# Nanobody substitutions against an Azospirillaceae nucleotidyltransferase domain protein

The target is a nucleotidyltransferase domain-containing protein from Azospirillaceae, possibly represented here by a single domain.

Target sequence: MSWAPDHLPPVTVAARARRREAVVASLREALAHRRPAGVREVVLFGSWARGTFDGRSDIDLLVVTDDDGIAFDVRGLPDAERIDAVVIPAARLAGFLANGHTFYRTAVADGVRIYPSAPHLRGPV

Starting binder, a 113-residue nanobody (VHH): QVQLVESGGGLVQPGRSLRLSCAASGYTIRFNPVAWYRQAPGKQRELVASIRSRGSTKYADSVKGRFTISRDNGKNTVYLQMNSLKPEDTAVYYCNVGKEAYWGQGTQVTVSS

Modelled complex:
Amino acid sequence: MSWAPDHLPPVTVAARARRREAVVASLREALAHRRPAGVREVVLFGSWARGTFDGRSDIDLLVVTDDDGIAFDVRGLPDAERIDAVVIPAARLAGFLANGHTFYRTAVADGVRIYPSAPHLRGPV
Amino acid sequence: QVQLVESGGGLVQPGRSLRLSCAASGYTIRFNPVAWYRQAPGKQRELVASIRSRGSTKYADSVKGRFTISRDNGKNTVYLQMNSLKPEDTAVYYCNVGKEAYWGQGTQVTVSS
């Protein structure tokens, strides 16, 4: 019985999962080393977080900061040329979430925290 | 303090061009999405054009082929080149950074004979 053409083969699914794990681990390690000043949390979202990425997909990061005006420099991170970051202070993010802002709610709901790596720190603040 | 200052709006005849600028201070645009929105009287604010840090762009169907968004990271400035302007393009144009996180005050574009 032939494979249905609208399904991905199991080997392709497994390879994508391994590539996702490698990229996540690499970013976690780099951010743990960098300890970026004024950054409270970094969350991977979008197709890389969901595992639905392809060869053209950006690596989407939500970067939650302590205050307005704090920059997040992607240079020197693994796969920096593919990183698409949205940098937002925690207070602004909290306001958007309270108001049901579709982009931020989706990013947080699907997101995988990659900085800090400590699991006891959770939530928007 | 983050500030976004738009300029380049004005009154022009149909078919002419304008170039809008948005100078950012207190925040770097290099690592964040940037966009232009517009709001005509009595209408909702709508996305016109956006650009990601990697340079990929999106445009509203009504402006495709006529408008071009661009960014100069060295000047921390976002541009909107508006060609072949139509009366329907009349609106206040707003610069946006960070997926609606930061907004400029707006600049008026009026296309009228």

The site on the target centers on a strand running from Ile83 to Pro89, largely hydrophobic apart from Asp84. Around it lie the acidic Asp58, a loop spanning Asp68 to Arg75, and the helical residues Arg92, Phe96, Phe103 and Tyr104.

All structures and effects described here are computed predictions, not measurements. Each variant is built on the best design so far, called the template. Numbering is sequential along each chain and follows no antibody scheme.

1. Arg54→Lys/Gly98→Ser alters CDR2 and CDR3 of the starting binder. Arg54 forms a salt bridge with target Asp58, rests against Arg82 and hydrogen-bonds to the Glu81 backbone, while the Gly98 backbone bonds to target Tyr104. This pair of substitutions is predicted to favor binding and becomes the template. Lys54 keeps the salt bridge, and Ser98 adds a hydrogen bond to the backbone of target Val87, which binder Tyr27 and Asn32 no longer bond to. The new hydroxyl may help anchor CDR3, though the two effects are not separated here.

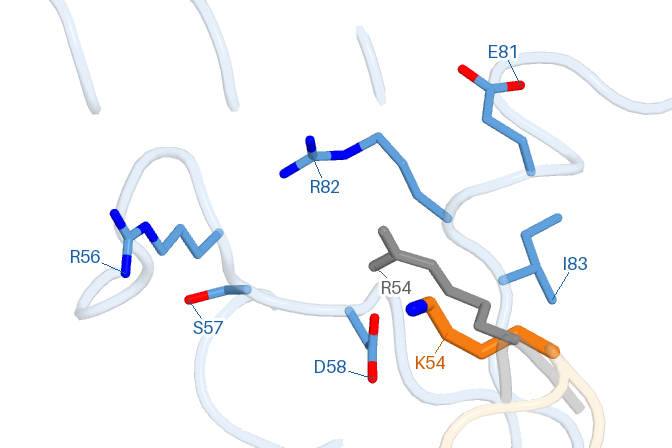
Arg54→Lys near target Asp58, Glu81 and Arg82, with the old side chain gray, the new one orange and target residues blue. Each close-up shows one of several predicted models, with close polar atoms joined by dashes; the text counts only contacts that most of the models share.

2. Ala101→Trp enlarges a CDR3 residue whose backbone hydrogen-bonds to target Arg92. As a result, predicted affinity decreases sharply, and the template stays. No reliable binding geometry emerges, possibly because an indole cannot fit where the main chain comes so close to the target.

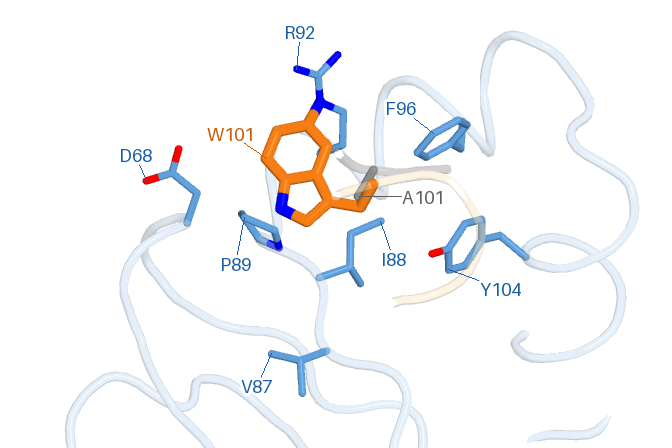
Ala101→Trp with target Pro89, Arg92, Phe96 and Tyr104.

3. Tyr27→Val/Pro33→Arg/Ser53→Glu spans CDR1 and CDR2. Tyr27 touches target Gly69, Pro33 sits on target Val86, and Ser53 hydrogen-bonds to target Asp84 and the Ala85 backbone. Introducing these substitutions is expected to lower binding, so they are dropped. The binder shifts: Val27 has no stable partner, Arg33 only grazes target Asp84, and Glu53 meets target Val74 close to Asp73. Repulsion between the carboxylates and lost nonpolar packing could both contribute.

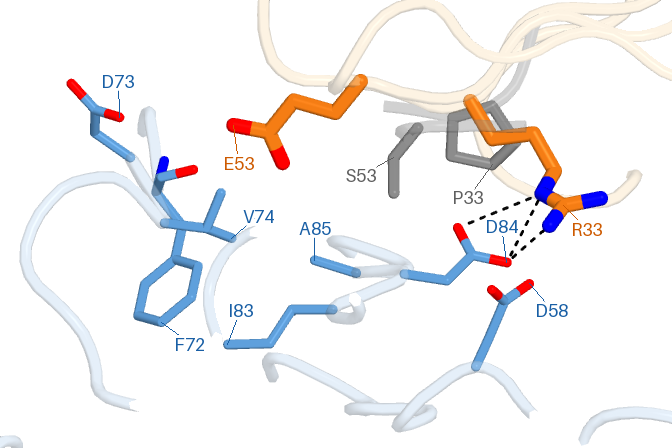
Ser53→Glu and Pro33→Arg with target Asp73, Val74 and Asp84.

4. Arg52→Gly/Lys54→Thr/Ala101→Ser changes CDR2 and CDR3. Arg52 pairs with the target's aspartates, including Asp58 and Asp84, Lys54 also pairs with Asp58, and the Ala101 backbone bonds to target Arg92. When these substitutions are applied, contact with the target should weaken greatly, and the template is retained. The variant cannot be placed with confidence. Removing both positive charges opposite an acidic patch is a plausible cause, although Ser101 may share responsibility.

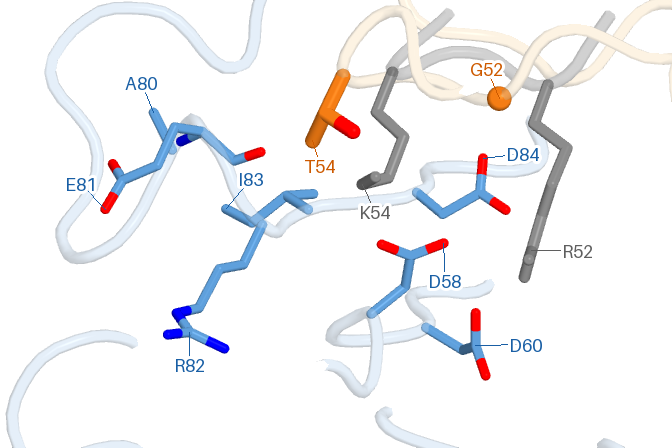
Lys54→Thr and Arg52→Gly with target Asp58, Asp60 and Asp84.

5. Phe31→Met/Ser53→Pro/Tyr102→Phe makes one change in each CDR. Phe31 lies along target Asp73 to Arg75, Ser53 bonds to target Asp84 and Ala85, and Tyr102 bonds to target Asp68 while touching Pro89 and Arg92. With these changes, the modelled binder grips the target far worse and is discarded. Met31 contacts target Phe72 and Asp73, Phe102 loses target Asp68, and Pro53 just brushes target Asp84. The hydrogen bonds lost at positions 53 and 102 may explain part of the drop.

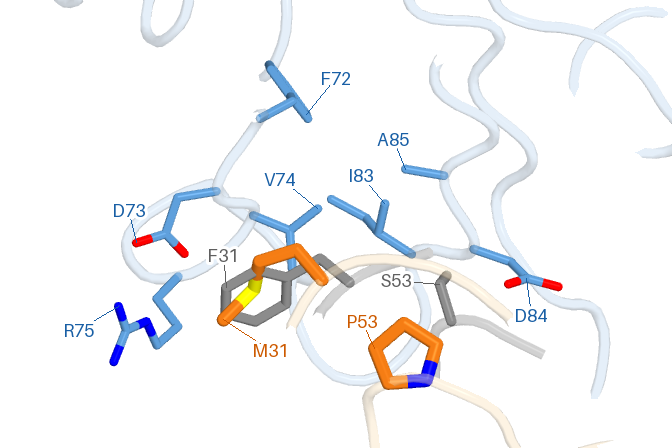
Phe31→Met and Ser53→Pro with target Phe72, Asp73, Asp84 and Ala85.

6. Tyr27→Ile replaces the CDR1 ring that rests on target Gly69. The binder is modified through this substitution alone, and its predicted affinity rises, making it the template. Ile27 touches the same glycine, so the contacts do not explain the gain. A compact aliphatic group may simply sit more comfortably against this loop.

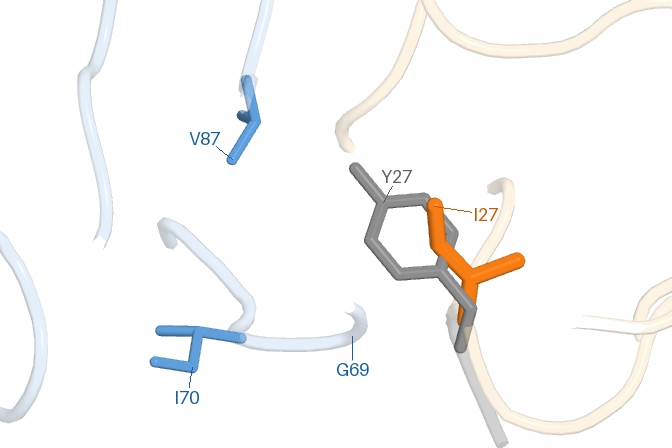
Tyr27→Ile with target Gly69, Ile70 and Val87.

7. Gly26→Thr/Pro33→Asp/Ser53→Ala involves CDR1 and CDR2. Gly26 skims target Gly69, Pro33 covers target Val86, and Ser53 bonds to the target strand at Asp84 and Ala85. This combination is computed to disfavor binding strongly and is not kept. No dependable complex is available to inspect, but a carboxylate would be a poor partner for valine, and alanine lacks the serine hydroxyl.

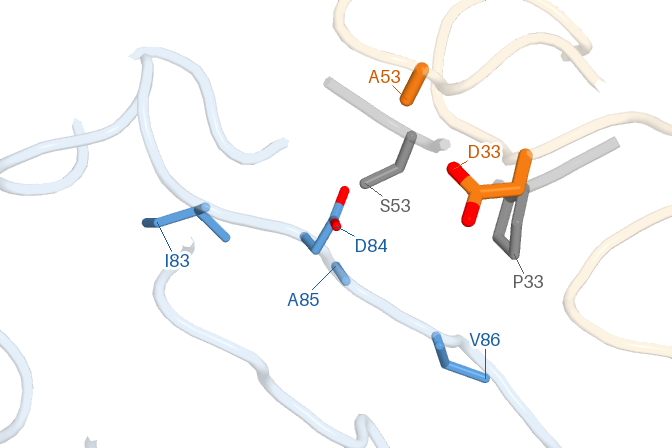
Ser53→Ala and Pro33→Asp beside target Ile83 to Val86.

8. Asn32→Tyr/Ser53→Met/Ser98→Tyr enlarges a residue in each CDR. Asn32 touches target Val87, Ser53 bonds to target Asp84 and Ala85, and Ser98 bonds to target Val87 and Tyr104. As a result of these substitutions, computed affinity decreases steeply, leaving the template unchanged. The binder's placement becomes uncertain. All three positions face the same strand, so their combined bulk may prevent a close approach.

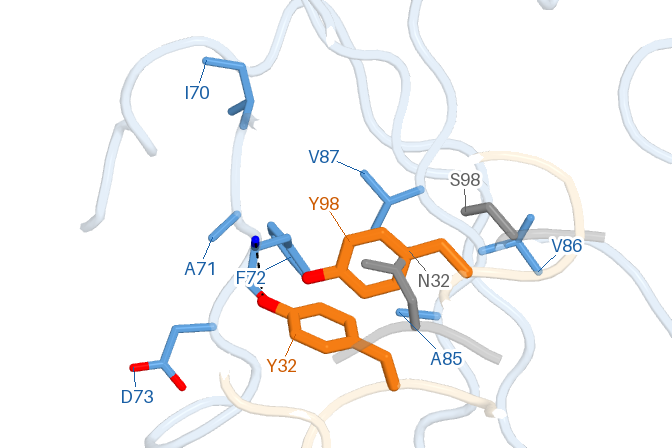
Ser98→Tyr and Asn32→Tyr with target Phe72, Val86 and Val87.

9. Lys54→Arg restores the original CDR2 residue where lysine pairs with target Asp58 and touches Arg82. Introducing it is predicted to leave binding about the same, so the template keeps lysine. Arg54 maintains the salt bridge and also reaches target Ile83 and Asp84, without evident benefit. Either positive side chain appears adequate here.

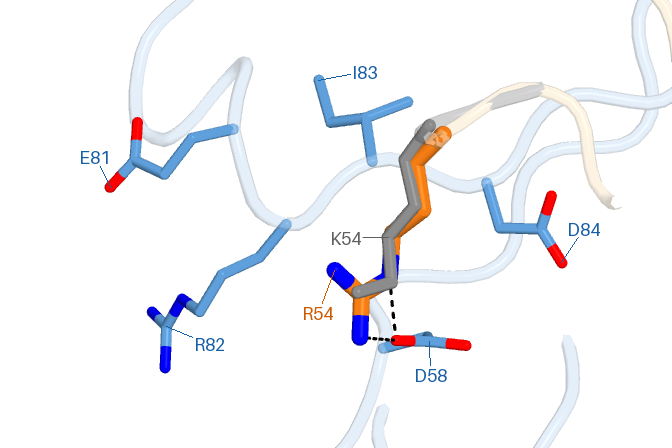
Lys54→Arg with target Asp58, Arg82, Ile83 and Asp84.

10. Lys58→Asn/Lys99→Met removes two binder charges. Lys58 in CDR2 has no lasting target contact, while Lys99 in CDR3 lies against target Val86 and Phe103 and bonds through its backbone to Tyr104. When the pair is applied, modelled binding should persist essentially unchanged, and the template stays. Met99 preserves those contacts and adds packing against target Tyr104, suggesting that position 99 works through its backbone and nonpolar length more than its charge.

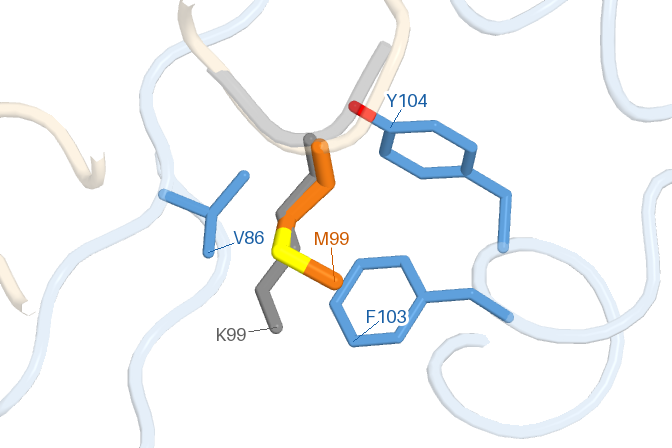
Lys99→Met with target Val86, Phe103 and Tyr104.

11. Arg52→Tyr replaces a CDR2 residue salt-bridged to target Asp58 and Asp84. With it, the binder is predicted to grip about as well as before, and the template is retained. Tyr52 still leans on target Asp84, but the salt bridges disappear, as does hydrogen bonding between binder Ser53 and that aspartate. The charge at position 52 seems dispensable, perhaps because binder Lys54 remains and now also touches target Asp84.

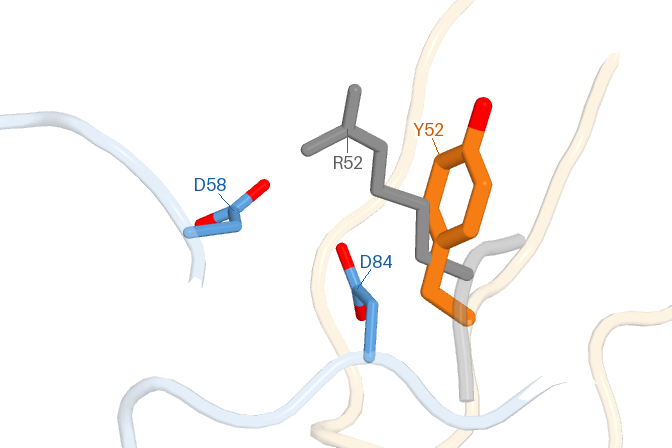
Arg52→Tyr with target Asp58 and Asp84.

12. Gly26→Phe/Ser53→Tyr/Ser98→Asn touches all three CDRs. Gly26 grazes target Gly69, Ser53 bonds to target Asp84 and Ala85, and Ser98 bonds to target Val87 and Tyr104. Through these changes the binder's predicted affinity falls a long way, and none is carried forward. Phe26 remains peripheral and Asn98 keeps the hydrogen bonds, but Tyr53 gives up the strand for target Val74. Binder Ile27, Asn32 and Lys54 also lose packing, so the added bulk may disturb how the loops sit.

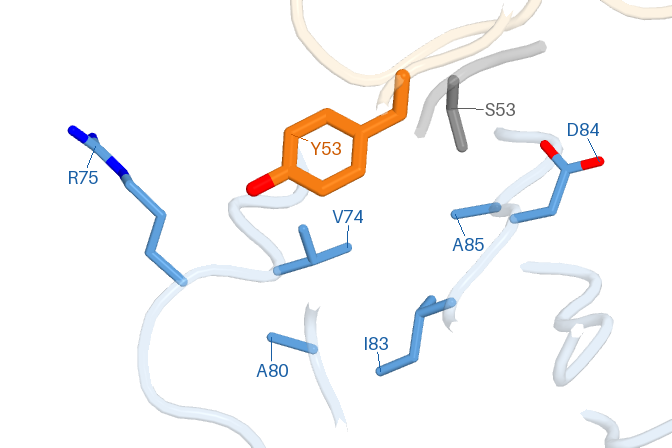
Ser53→Tyr with target Val74, Asp84 and Ala85.

13. Arg52→Lys/Ser98→Gly/Lys99→Met alters CDR2 and CDR3. Arg52 pairs with target Asp58 and Asp84, the Ser98 hydroxyl bonds to the target Val87 backbone, and Lys99 touches target Val86 and Phe103. The set has a neutral influence on predicted binding and is not adopted. Lys52 keeps the salt bridges, and Met99 keeps the packing. Gly98 loses the bond to target Val87, but binder Asn32 forms one, which may compensate.

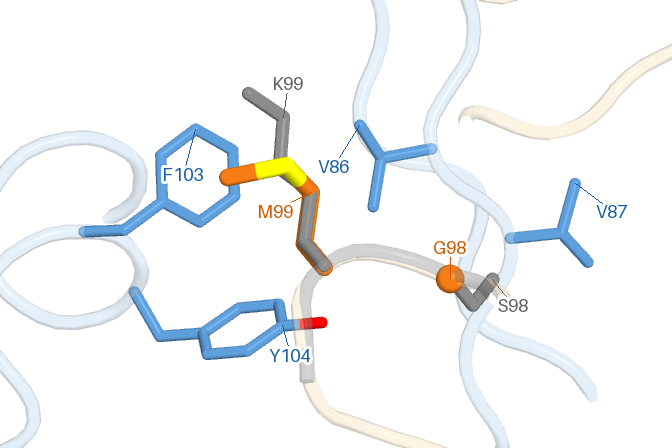
Lys99→Met and Ser98→Gly with target Val86, Val87, Phe103 and Tyr104.

14. Ile27→Phe changes the CDR1 side chain lying against target Gly69. As a result, expected affinity decreases, and isoleucine stays. Phe27 touches the same residue, so no lost contact accounts for this. Both tyrosine and phenylalanine fare worse than isoleucine, which suggests that ring shape or size is the drawback, more than the tyrosine hydroxyl.

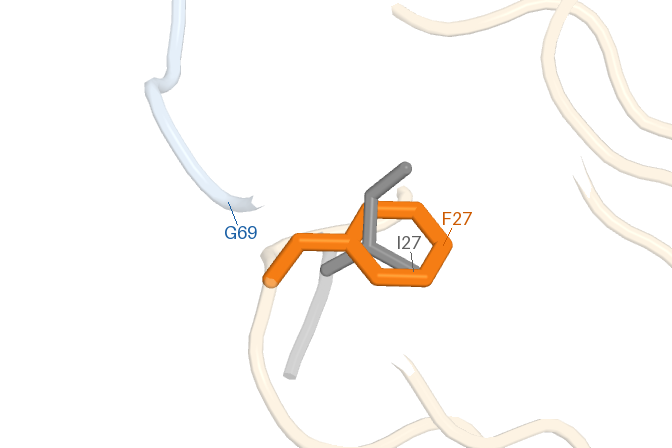
Ile27→Phe with target Gly69.

15. Gly26→Trp puts a large ring at a CDR1 position that scarcely reaches target Gly69. Introducing it should leave predicted binding intact, and the template is unchanged. Trp26 makes equally marginal contact, although binder Arg30 and Lys99 gain packing on target Arg75 and Tyr104, respectively. The position probably lies at the rim, with room to spare.

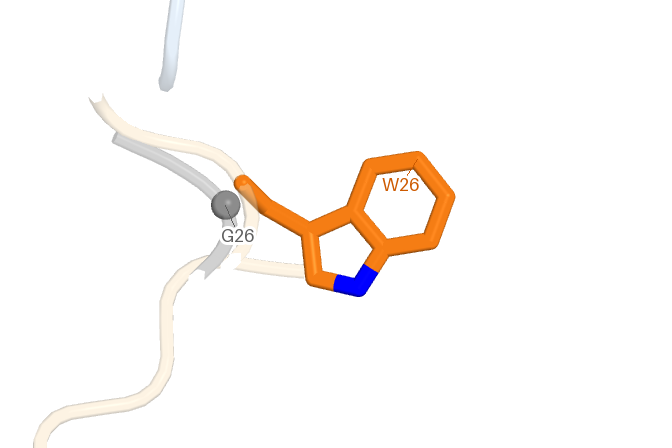
Gly26→Trp, with no target residue near enough to be drawn.

16. Pro33→Leu/Tyr102→Asn changes the CDR1 proline on target Val86 and the CDR3 tyrosine that bonds to target Asp68 and rests against Arg92. When both are applied, modelled binding should weaken severely, so the template stands. No trustworthy arrangement of the complex results. Leucine may relax a loop shape set by proline, and asparagine offers little packing surface, but either or both could be responsible.

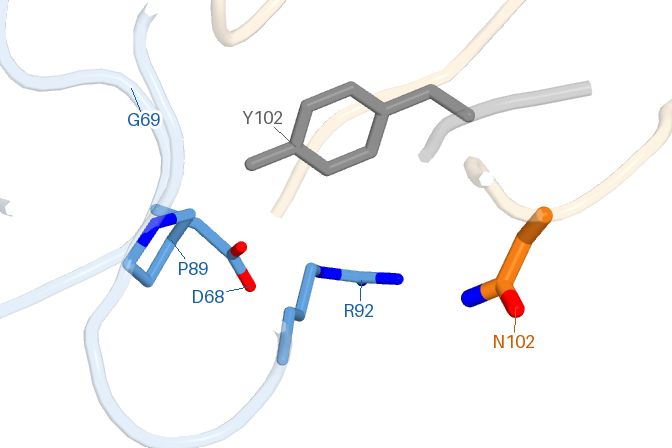
Tyr102→Asn, with the variant overlaid on the template's pose, near target Asp68, Pro89 and Arg92.

17. Arg52→Lys/Tyr102→Leu replaces the CDR2 partner of target Asp58 and Asp84 and the CDR3 partner of target Asp68 and Arg92. With this pair, the binder's computed grip is about the same, and the template stays. The binder moves, however. Lys52 keeps its salt bridge to target Asp58, Leu102 and binder Val2 meet target Phe96, and binder Gly26 and Thr28 bond to target Arg92 and Asp68, respectively. These replacement contacts may offset the loss of tyrosine.

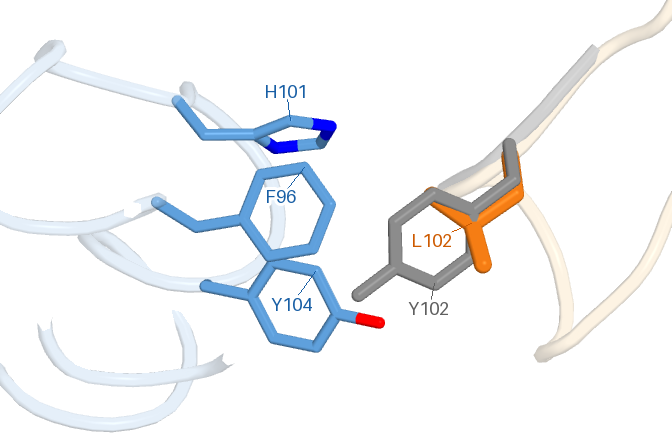
Tyr102→Leu, with the template overlaid on the new pose, near target Phe96, His101 and Tyr104.

18. Arg52→Lys/Ser53→Ile/Lys58→Asn lies wholly in CDR2. Arg52 pairs with target Asp58 and Asp84, Ser53 bonds to target Asp84 and Ala85, and binder Lys58 has no consistent partner. Through these substitutions predicted affinity rises, and the variant becomes the template. Lys52 keeps the salt bridges, Asn58 remains unengaged, and Ile53 trades hydrogen bonds for packing against target Val74, Asp84 and Ala85. Binder Glu100 also gains contact with target Phe96. Isoleucine may fill the space between the target's loop and strand, but it is not tested alone.

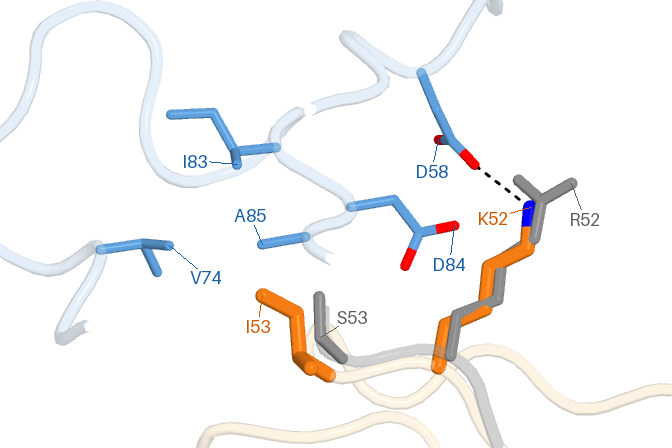
Ser53→Ile and Arg52→Lys with target Asp58, Val74, Asp84 and Ala85.

19. Pro33→Ser replaces the CDR1 residue resting on target Val86. This substitution is predicted to disfavor binding, so proline is retained. Ser33 makes no sustained contact, binder Lys52 loses its salt bridge to target Asp84, and binder Glu100 leaves target Phe96. Proline probably supplies both a nonpolar contact and a rigidity that helps position the rest of the interface.

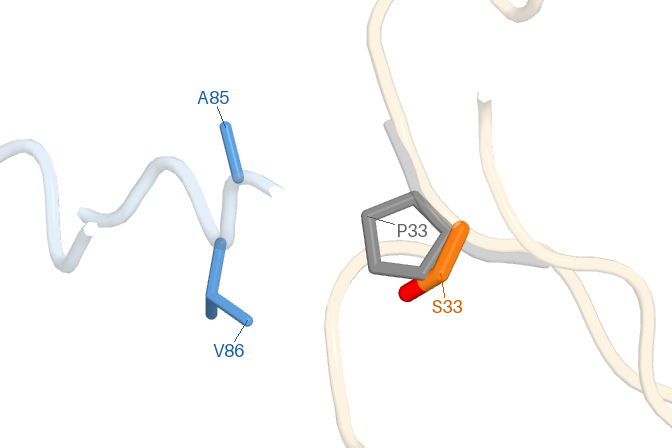
Pro33→Ser with target Ala85 and Val86.

The best design is variant 18, which carries Tyr27→Ile/Arg52→Lys/Ser53→Ile/Arg54→Lys/Lys58→Asn/Gly98→Ser. It is predicted to bind far better than the starting nanobody, and its interface is modelled with confidence.

Final sequence: QVQLVESGGGLVQPGRSLRLSCAASGITIRFNPVAWYRQAPGKQRELVASIKIKGSTNYADSVKGRFTISRDNGKNTVYLQMNSLKPEDTAVYYCNVSKEAYWGQGTQVTVSS

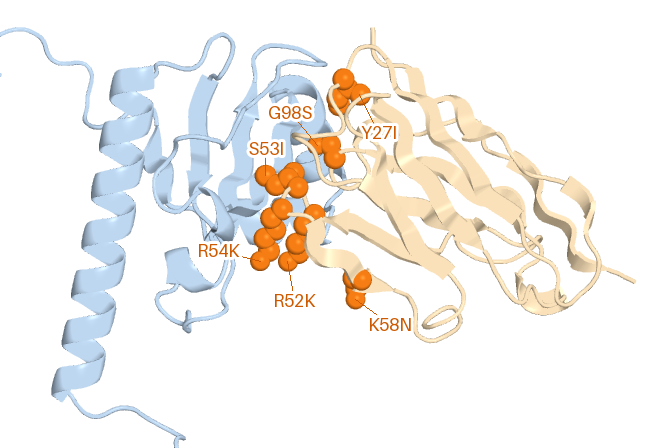
The final complex, with the target pale blue, the binder pale orange and side chains that differ from the start as orange spheres.

The predictions favor a binder that fits closely along the target's Asp84 to Val87 strand and brings positive charge to target Asp58 and Asp84. In CDR2, lysine or arginine serves at position 54, and position 52 accepts arginine, lysine or tyrosine while Lys54 is present. The best design has isoleucine at 53, reaching target Val74 and Ala85. Every other replacement there appears in a poorer variant, always alongside other changes. In CDR1, the predictions prefer isoleucine to an aromatic ring at 27 and favor proline at 33, while Phe31 covers target Ala71 to Asp73.

In CDR3, the favored pattern is serine or glycine at 98, a long side chain such as lysine or methionine at 99, and alanine at 101. Binder Glu100 bonds to target His101, and Tyr102 bonds to target Asp68, although leucine at 102 is tolerated in a shifted arrangement. The predictions argue directly against tryptophan at 101, phenylalanine at 27 and serine at 33. Less directly, they discourage removing both positive charges at 52 and 54, placing acidic residues at 33 or 53, and crowding several large side chains against the strand.